Reshaping a minibinder against a bacterial tyrosine phosphatase

The surface that this binder covered was made mostly of loops, with aromatic side chains lying among glycines and a few charged residues. It belonged to a protein-tyrosine-phosphatase from Acetobacteraceae, and the binder was a helical miniprotein of 67 residues. All structures and binding effects described here were predicted by computation, and none was measured.

Target sequence: MSPSRPSFLFVCTGNICRSPLAEAAMRAEAERRGLRLDIDSAGTGSWHAGEAPDPRARATARRYGLDIDALSARQIEAADFERFTHILALDASHLHALRRLAPAEARAKITLLLDHLPGREGSDVDDPYFGPASGFEITWRDVSEACRHLAARTLDGP

Starting binder: RRMSRAEFEKILENMTPEIREHLRRFYGKQLKENEGYSDEQVEAELEKMSDPDVFYRVVEDFKEEGI

In silico complex, binder last:
Amino acid sequence: MSPSRPSFLFVCTGNICRSPLAEAAMRAEAERRGLRLDIDSAGTGSWHAGEAPDPRARATARRYGLDIDALSARQIEAADFERFTHILALDASHLHALRRLAPAEARAKITLLLDHLPGREGSDVDDPYFGPASGFEITWRDVSEACRHLAARTLDGP
Amino acid sequence: RRMSRAEFEKILENMTPEIREHLRRFYGKQLKENEGYSDEQVEAELEKMSDPDVFYRVVEDFKEEGI
């Protein structure tokens, strides 16, 4: 049975740096369109479960008028493959992990996030954790640009 | 696959005490939850991180897997 509305899950390793920013970017695109959609993020790993996003990710979101402070990291679950119509991997390793975890019958479209950004197909959103704080701005630019195109493809009507 | 010397040096330049402590907590949690280490074994492993070669390997593993 096809879902009547699109829903989106963004996935990276720890769910503290990249995927919370992607979630925020997509939620902002939905809100600009007057839509309240099921939008969430998760990690392939569990060891950050319960943690807020990285302080640098939180600061970056605030500079763009968004608040992610209340988000809490979690590991992806089998139920996510039924709940979400679109599951977006932040990099190739996440994409491979998701495809291994997906039930054979899962109908979620599992894609690389930057495949939705013209000119960046096949590229990763780089992990900013070990780099300078400016890397979080690069992460934001990547996820916000990709989500703008994703929203146009999935949310804009005829 | 191996992190280059130049890459590690750039990571060290960006390694604030806050990031170092956060990474230390992640490593300790992984040892306990995923490897079954006791609190004493965790503390012993965390103490080894003062050795630059040990720290290099820990950072390399997390960089490969992501955070």
């Amino acid at each position: 049975m096809s879902p009547s509305r699109p829903s989106f899950l963004f996935v990276c390793t720890g769910n503290i740096c990249r995927s919370p920013l992607a979630e925020a970017a997509m939620r902002a695109e939905a809100e600009r369109r007057g839509l309240r959609l099921d939008i969430d993020s998760a990690g392939t790993g569990s060891w950050h479960a319960g943690e807020a996003p990285d302080p640098r990710a939180r600061a970056t979101a605030r500079r763009y008028g968004l608040d992610i402070d209340a988000l809490s990291a979690r590991q992806i679950e089998a139920a996510d493959f039924e709940r979400f119509t679109h599951i977006l991997a932040l990099d190739a390793s996440h994409l491979h992990a998701l495809r291994r975890l997906a039930p054979a019958e899962a109908r979620a479209k599992i894609t690389l996030l930057l495949d939705h950004l013209p000119g960046r197909e096949g590229s990763d959103v780089d992990d900013p954790y070990f780099g300078p704080a400016s890397g979080f701005e690069i992460t934001w630019r990547d996820v916000s640009e990709a989500c703008r195109h994703l929203a146009a493809r999935t949310l804009d009507g005829p | 696959r191996r992190m280059s010397r130049a890459e590690f040096e750039k990571i060290l330049e960006n390694m604030t005490p806050e990031i170092r402590e956060h990474l230390r907590r992640f490593y300790g949690k992984q040892l306990k939850e995923n490897e079954g280490y006791s609190d004493e074994q965790v503390e012993a492993e965390l103490e080894k991180m003062s050795d630059p070669d040990v720290f290099y390997r820990v950072v390399e593993d997390f960089k490969e897997e992501g955070i």

In the starting model, the binder's Ile11, Met15, Leu23, Val59, Phe62 and Lys63 gathered around the target's Phe130. Binder helix 2 ran past the target's Tyr129, His48 and Trp47, while the binder's last residue, Ile67, reached Gly14 and Asp127. Each design was made from the best one so far, the current lead, and compared with it.

1. The first design changed isoleucine 11 to threonine, leucine 23 to isoleucine and phenylalanine 62 to arginine, and it scored far below the starting binder. All three original side chains had rested against the target's Phe130, and the variant could not be placed on the target with confidence. A polar group and a charge probably made poor neighbors for that ring, although no single replacement could be blamed.

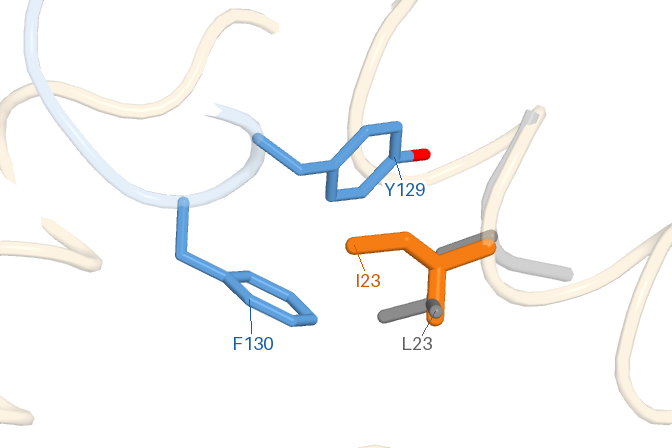
Leucine 23 to isoleucine, laid onto the earlier pose near Tyr129 and Phe130, with the old side chain gray, the new one orange and target residues blue. Dashes in these pictures mark polar contacts in a single prediction; the text counts only contacts that most of the models share.

2. Isoleucine 11 to leucine, isoleucine 19 to threonine and phenylalanine 62 to arginine were together predicted to destabilize the complex severely. No reliable binding mode emerged. Ile19, in helix 2, had lain against the target's Arg56 and Tyr129, and threonine offered less nonpolar surface. Arg62 was common to this design and the previous one, which made it a suspect, but it was never tested alone.

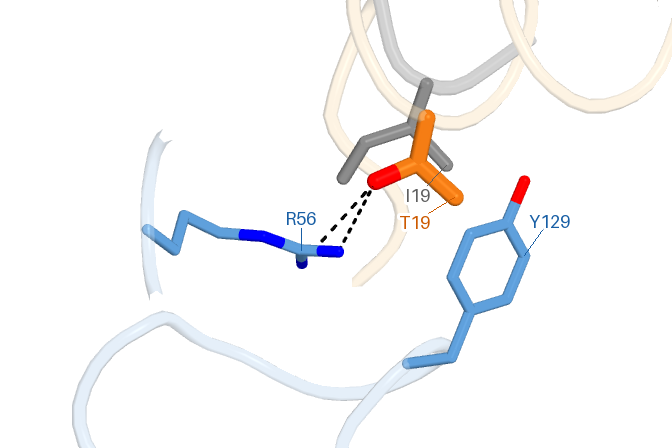
Isoleucine 19 to threonine, with the target's Arg56 and Tyr129.

3. Changing asparagine 14 to proline, lysine 29 to asparagine and glycine 66 to serine was computed to be highly unfavorable. The binder's position became uncertain. Asn14 had touched the target's Gly131 and Pro132, Lys29 had leaned on Trp47 and hydrogen bonded to its backbone, and Gly66 had only grazed the target. Proline may have disturbed helix 1, and asparagine may have been too short to stand in for lysine.

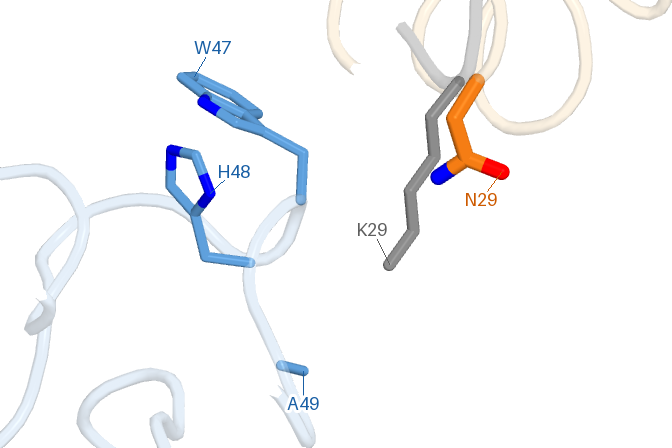
Lysine 29 to asparagine, laid onto the earlier pose beside the target's Trp47, His48 and Ala49.

4. A design with histidine 22 to aspartate, valine 59 to isoleucine and isoleucine 67 to serine scored above the starting binder and became the current lead. His22 had hydrogen bonded to the target's Glu51 and Tyr129, whereas Asp22 bonded to Trp47 and Tyr129. Ile59 kept the contact with Phe130 using a slightly larger side chain. Ser67 gave up isoleucine's contacts with Gly14, Ile16 and Phe130, but stayed against Tyr129 and hydrogen bonded to Asp127. The whole binder also shifted, bringing its Ile19 onto Phe130, Arg25 onto Trp47 and Phe62 onto Tyr129, while Met15 left Phe130, Ile19 left Arg56 and Phe26 left His48. The gain could not be assigned to any one replacement.

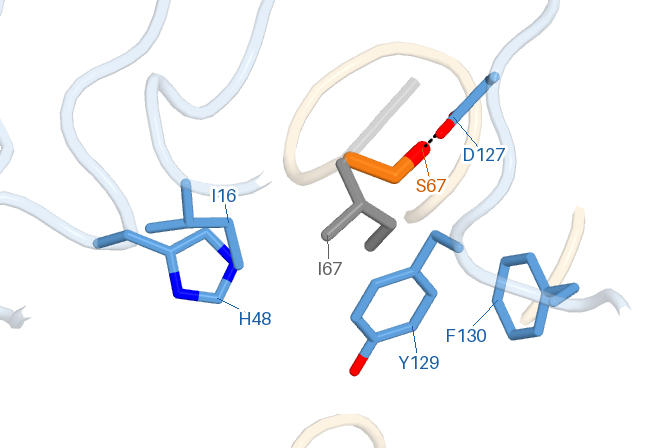
Isoleucine 67 to serine, among the target's Ile16, His48, Asp127, Tyr129 and Phe130.

5. Isoleucine 11 to alanine, arginine 25 to proline and phenylalanine 26 to alanine gave a design far inferior by the score. Its placement was unreliable. Ile11 had covered part of the target's Phe130, and Arg25 and Phe26 had both lain on Trp47. The alanines removed bulk from beside both rings, and a proline within helix 2 probably strained the helix as well.

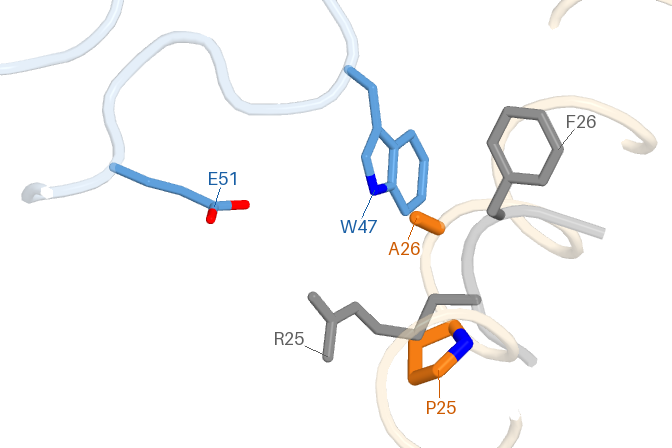
Arginine 25 to proline and phenylalanine 26 to alanine, laid onto the earlier pose near the target's Trp47 and Glu51.

6. Asparagine 14 to tyrosine, aspartate 22 to glutamate and glutamate 65 to leucine were predicted to stabilize the complex, and all three were carried forward. Tyr14 met the target's Gly131 and Pro132 as asparagine had, now with a flat ring of the kind that often suits proline. Glu22 lost the hydrogen bond to Tyr129 but kept the one to Trp47 and also packed against that residue, despite coming near the like charge of the target's Glu51. Leu65, like the glutamate before it, only brushed Thr13 and Gly45, and the binder's Met15 returned to Phe130. Better nonpolar packing was a plausible explanation for the combined effect.

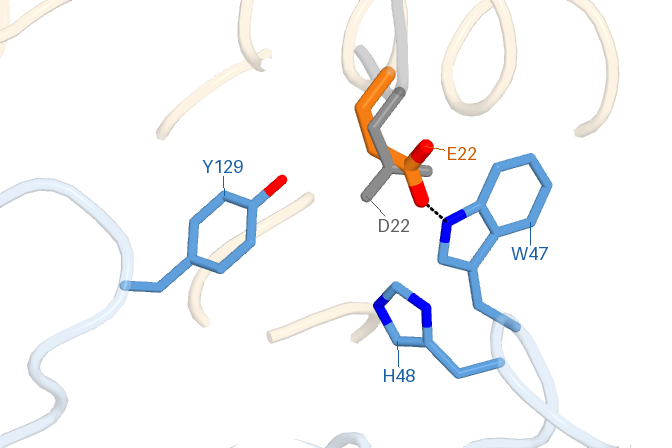
Aspartate 22 to glutamate, with the target's Trp47, His48 and Tyr129.

7. Phenylalanine 62 to tyrosine, on its own, was superior by the score and gave the next lead. The ring in helix 4 still sat against the target's Trp47, Tyr129 and Phe130, and the tyrosine added hydrogen bonds to His48 and Tyr129. The binder's Glu22 was also no longer close to Glu51. Tyrosine seemed to suit this spot because it preserved the aromatic packing while offering a hydroxyl to polar neighbors.

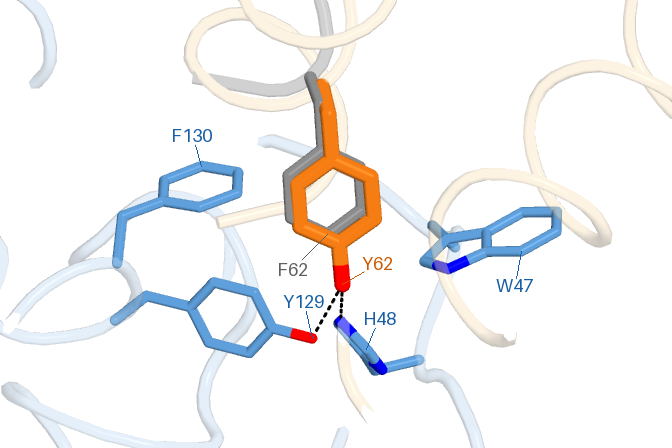
Phenylalanine 62 to tyrosine, among the target's Trp47, His48, Tyr129 and Phe130.

8. With isoleucine 19 to phenylalanine, lysine 29 to arginine and glycine 66 to lysine, the design scored far below the current lead. The prediction settled on no trustworthy arrangement. Ile19 had fitted against the target's Tyr129 and Phe130, Lys29 had lain on Trp47, and the backbone of Gly66 had hydrogen bonded to His48. Every replacement added bulk, so crowding was possible at any of these sites.

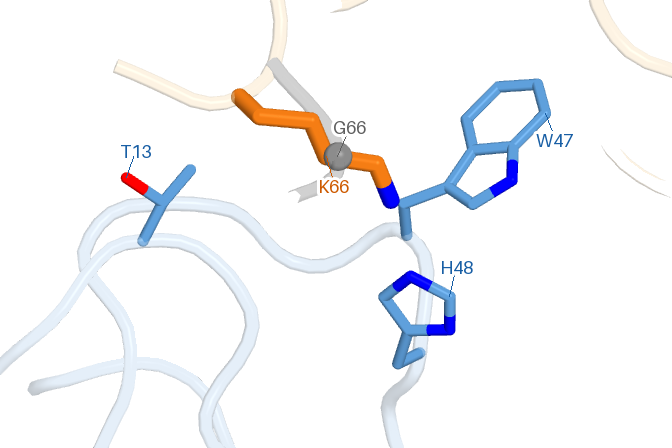
Glycine 66 to lysine, near the target's Thr13, Trp47 and His48.

9. The single replacement of isoleucine 59 to lysine was computed to be strongly unfavorable. Ile59, in helix 4, had packed against the target's Phe130, and with lysine there the binder had no dependable docked position. Valine and isoleucine had both been accommodated, suggesting that this site needed a compact nonpolar side chain and could not easily take a long, charged one.

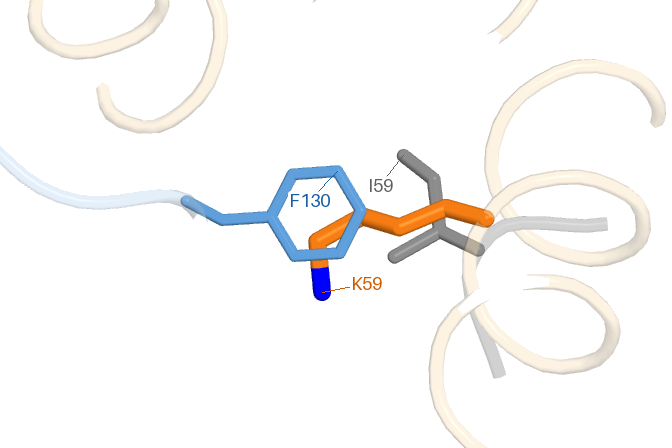
Isoleucine 59 to lysine, beside the target's Phe130.

10. Isoleucine 59 to leucine, lysine 63 to phenylalanine and serine 67 to arginine were predicted to destabilize the complex greatly. The binding mode was left unresolved. Ile59 and Lys63 had flanked the target's Phe130, while Ser67 had touched Tyr129 and hydrogen bonded to Asp127 and, through its backbone, to Arg18. Arginine may have been too large there, or repelled by Arg18, but the altered shapes beside Phe130 could also have mattered.

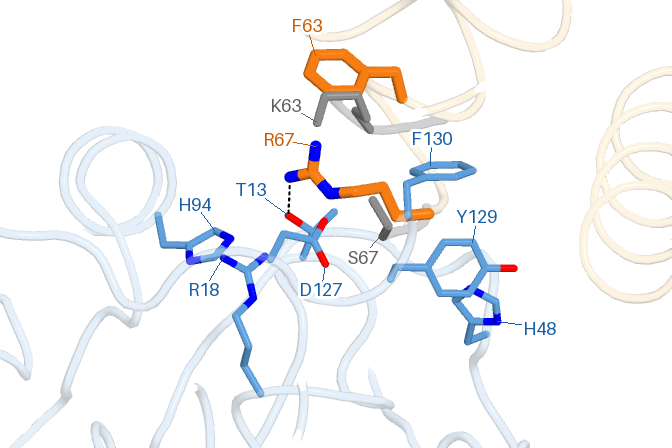
Serine 67 to arginine and lysine 63 to phenylalanine, with the target's Thr13, Arg18, His48, His94, Asp127, Tyr129 and Phe130.

11. Phenylalanine 26 to methionine proved far inferior by the score. Phe26 had packed on the target's Trp47, whereas methionine touched His48 instead. The binder's Glu22 and Arg25 also lost their hold on Trp47, and Glu22 again approached Glu51. New contacts from the binder's Gln30 and Leu65 to Trp47 did not compensate. The rigid ring had apparently helped organize its neighbors around the tryptophan.

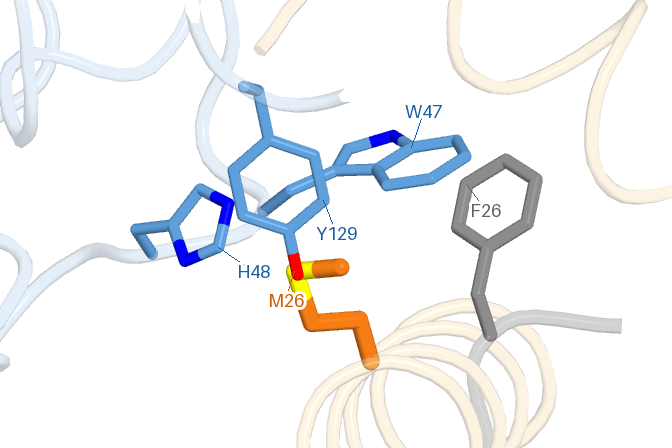
Phenylalanine 26 to methionine, with the target's Trp47, His48 and Tyr129.

12. Phenylalanine 26 to tyrosine scored below the current lead, though by less than methionine had. The ring stayed on the target's Trp47, and the binder's Ser67 gained a backbone hydrogen bond to Gly14, so the contacts did not explain the drop. One possibility was that the hydroxyl, which found no bonding partner on the target here, was costly to shield from water.

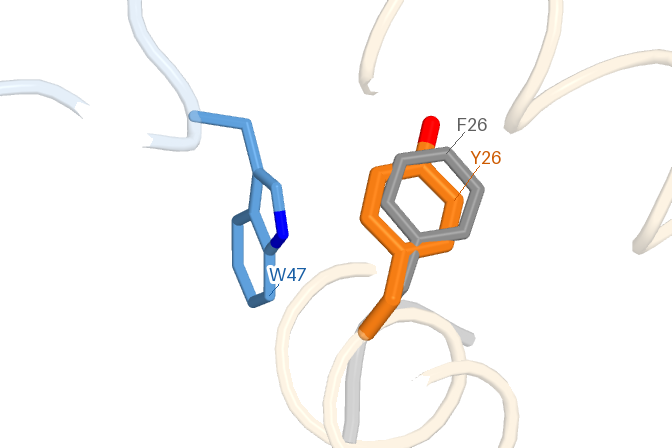
Phenylalanine 26 to tyrosine, beside the target's Trp47.

13. Changing glutamate 22 to tyrosine was computed to be very unfavorable. Glutamate had both packed against and hydrogen bonded to the target's Trp47, and tyrosine did neither, resting on His48, against which the binder's Tyr62 now also packed. Aspartate had made a bond to Trp47 too, so an acidic group able to reach the tryptophan seemed more useful here than a ring.

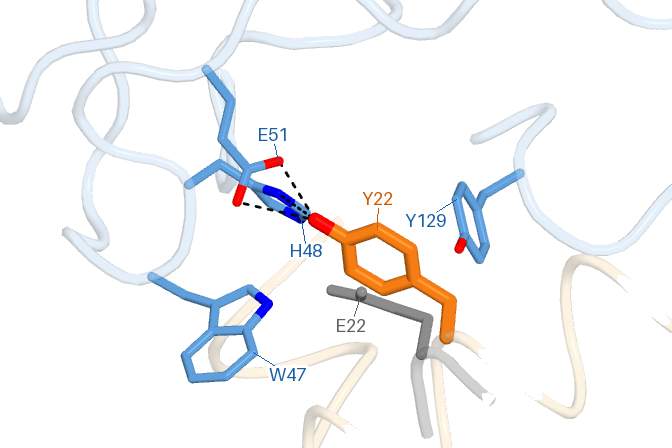
Glutamate 22 to tyrosine, among the target's Trp47, His48, Glu51 and Tyr129.

14. Glutamate 64 to isoleucine was predicted to destabilize the complex sharply. Glu64 had made only glancing contact with the target's Thr13, yet the variant could not be docked convincingly. The contacts offered no explanation, although a side chain branched next to the backbone might have unsettled the end of helix 4.

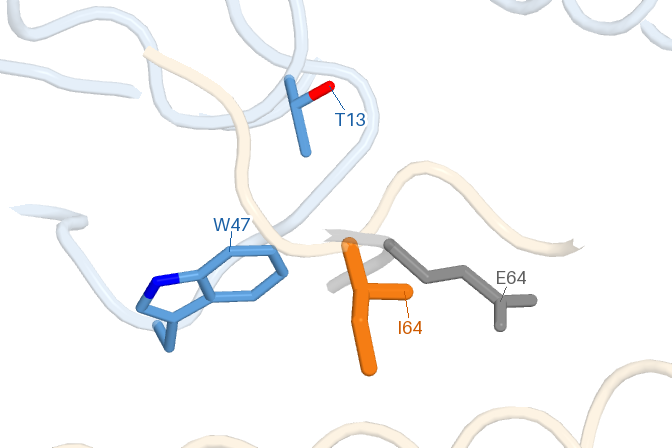
Glutamate 64 to isoleucine, near the target's Thr13 and Trp47.

15. A design combining isoleucine 19 to tryptophan, glutamate 22 to histidine and tyrosine 62 to phenylalanine scored far below the current lead. Its position on the target was uncertain. It removed the carboxylate that had bonded to the target's Trp47 and the hydroxyl credited with bonding to His48 and Tyr129, and put a large ring where Ile19 had met Tyr129 and Phe130. His22 and Phe62 had both been accommodated in the starting binder, which cast suspicion on tryptophan without isolating it.

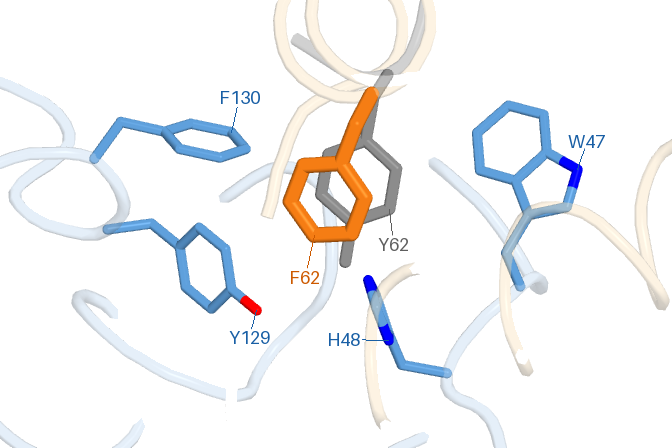
Tyrosine 62 to phenylalanine, with the target's Trp47, His48, Tyr129 and Phe130.

16. Leucine 65 to alanine was inferior by the score. Both side chains only skimmed the target's Thr13, Gly45 and Trp47, so the contacts revealed no clear cause. Leucine may have supplied a little extra nonpolar cover at the edge of the interface.

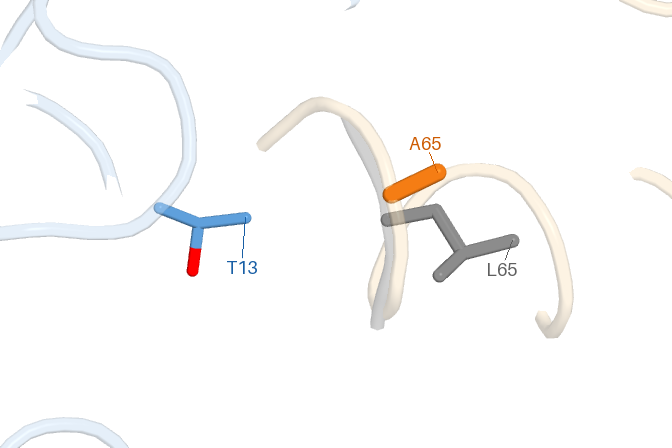
Leucine 65 to alanine, near the target's Thr13.

The best binder overall was design 7, which scored far above the start and had a confidently predicted interface. It carried Tyr14, Glu22, Ile59, Tyr62, Leu65 and Ser67 in place of the original residues.

Final binder: RRMSRAEFEKILEYMTPEIREELRRFYGKQLKENEGYSDEQVEAELEKMSDPDVFYRVIEDYKELGS

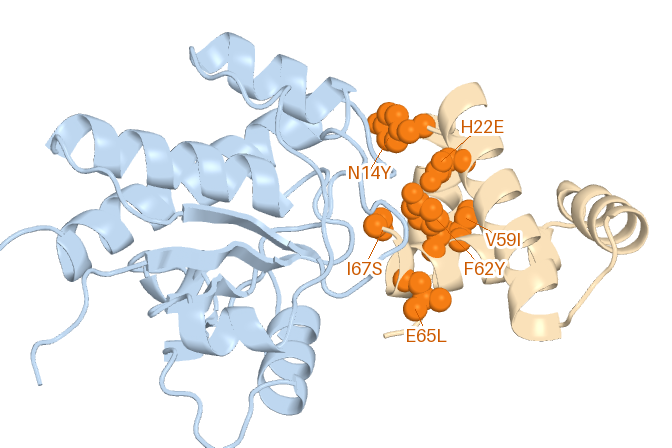
The whole final complex, with the target pale blue, the binder pale orange and the side chains that differ from the start as orange spheres.

The predictions favored a binder that fitted closely around the target's Trp47, Tyr129 and Phe130. Phe130 was enclosed by the binder's Ile11, Met15, Ile19, Leu23, Ile59 and Lys63, a mostly nonpolar group. Trp47 was best served by phenylalanine at binder position 26 and glutamate at 22, supported by Lys29 and by Arg25, which also formed a salt bridge with the target's Glu51. Tyrosine at 62 joined the two patches, touching all three rings and hydrogen bonding to His48 and Tyr129.

At the edges, the predictions favored keeping the binder's Glu64 and Leu65. Its Tyr14, Gly66 and Ser67 also fitted well, though none was tested alone. The clearest things to avoid were lysine at 59, methionine or tyrosine at 26, tyrosine at 22, isoleucine at 64 and alanine at 65. Helix prolines, arginine at 62 and larger residues at 19, 66 or 67 appeared only in low-scoring combinations, so the computed case against each was less certain.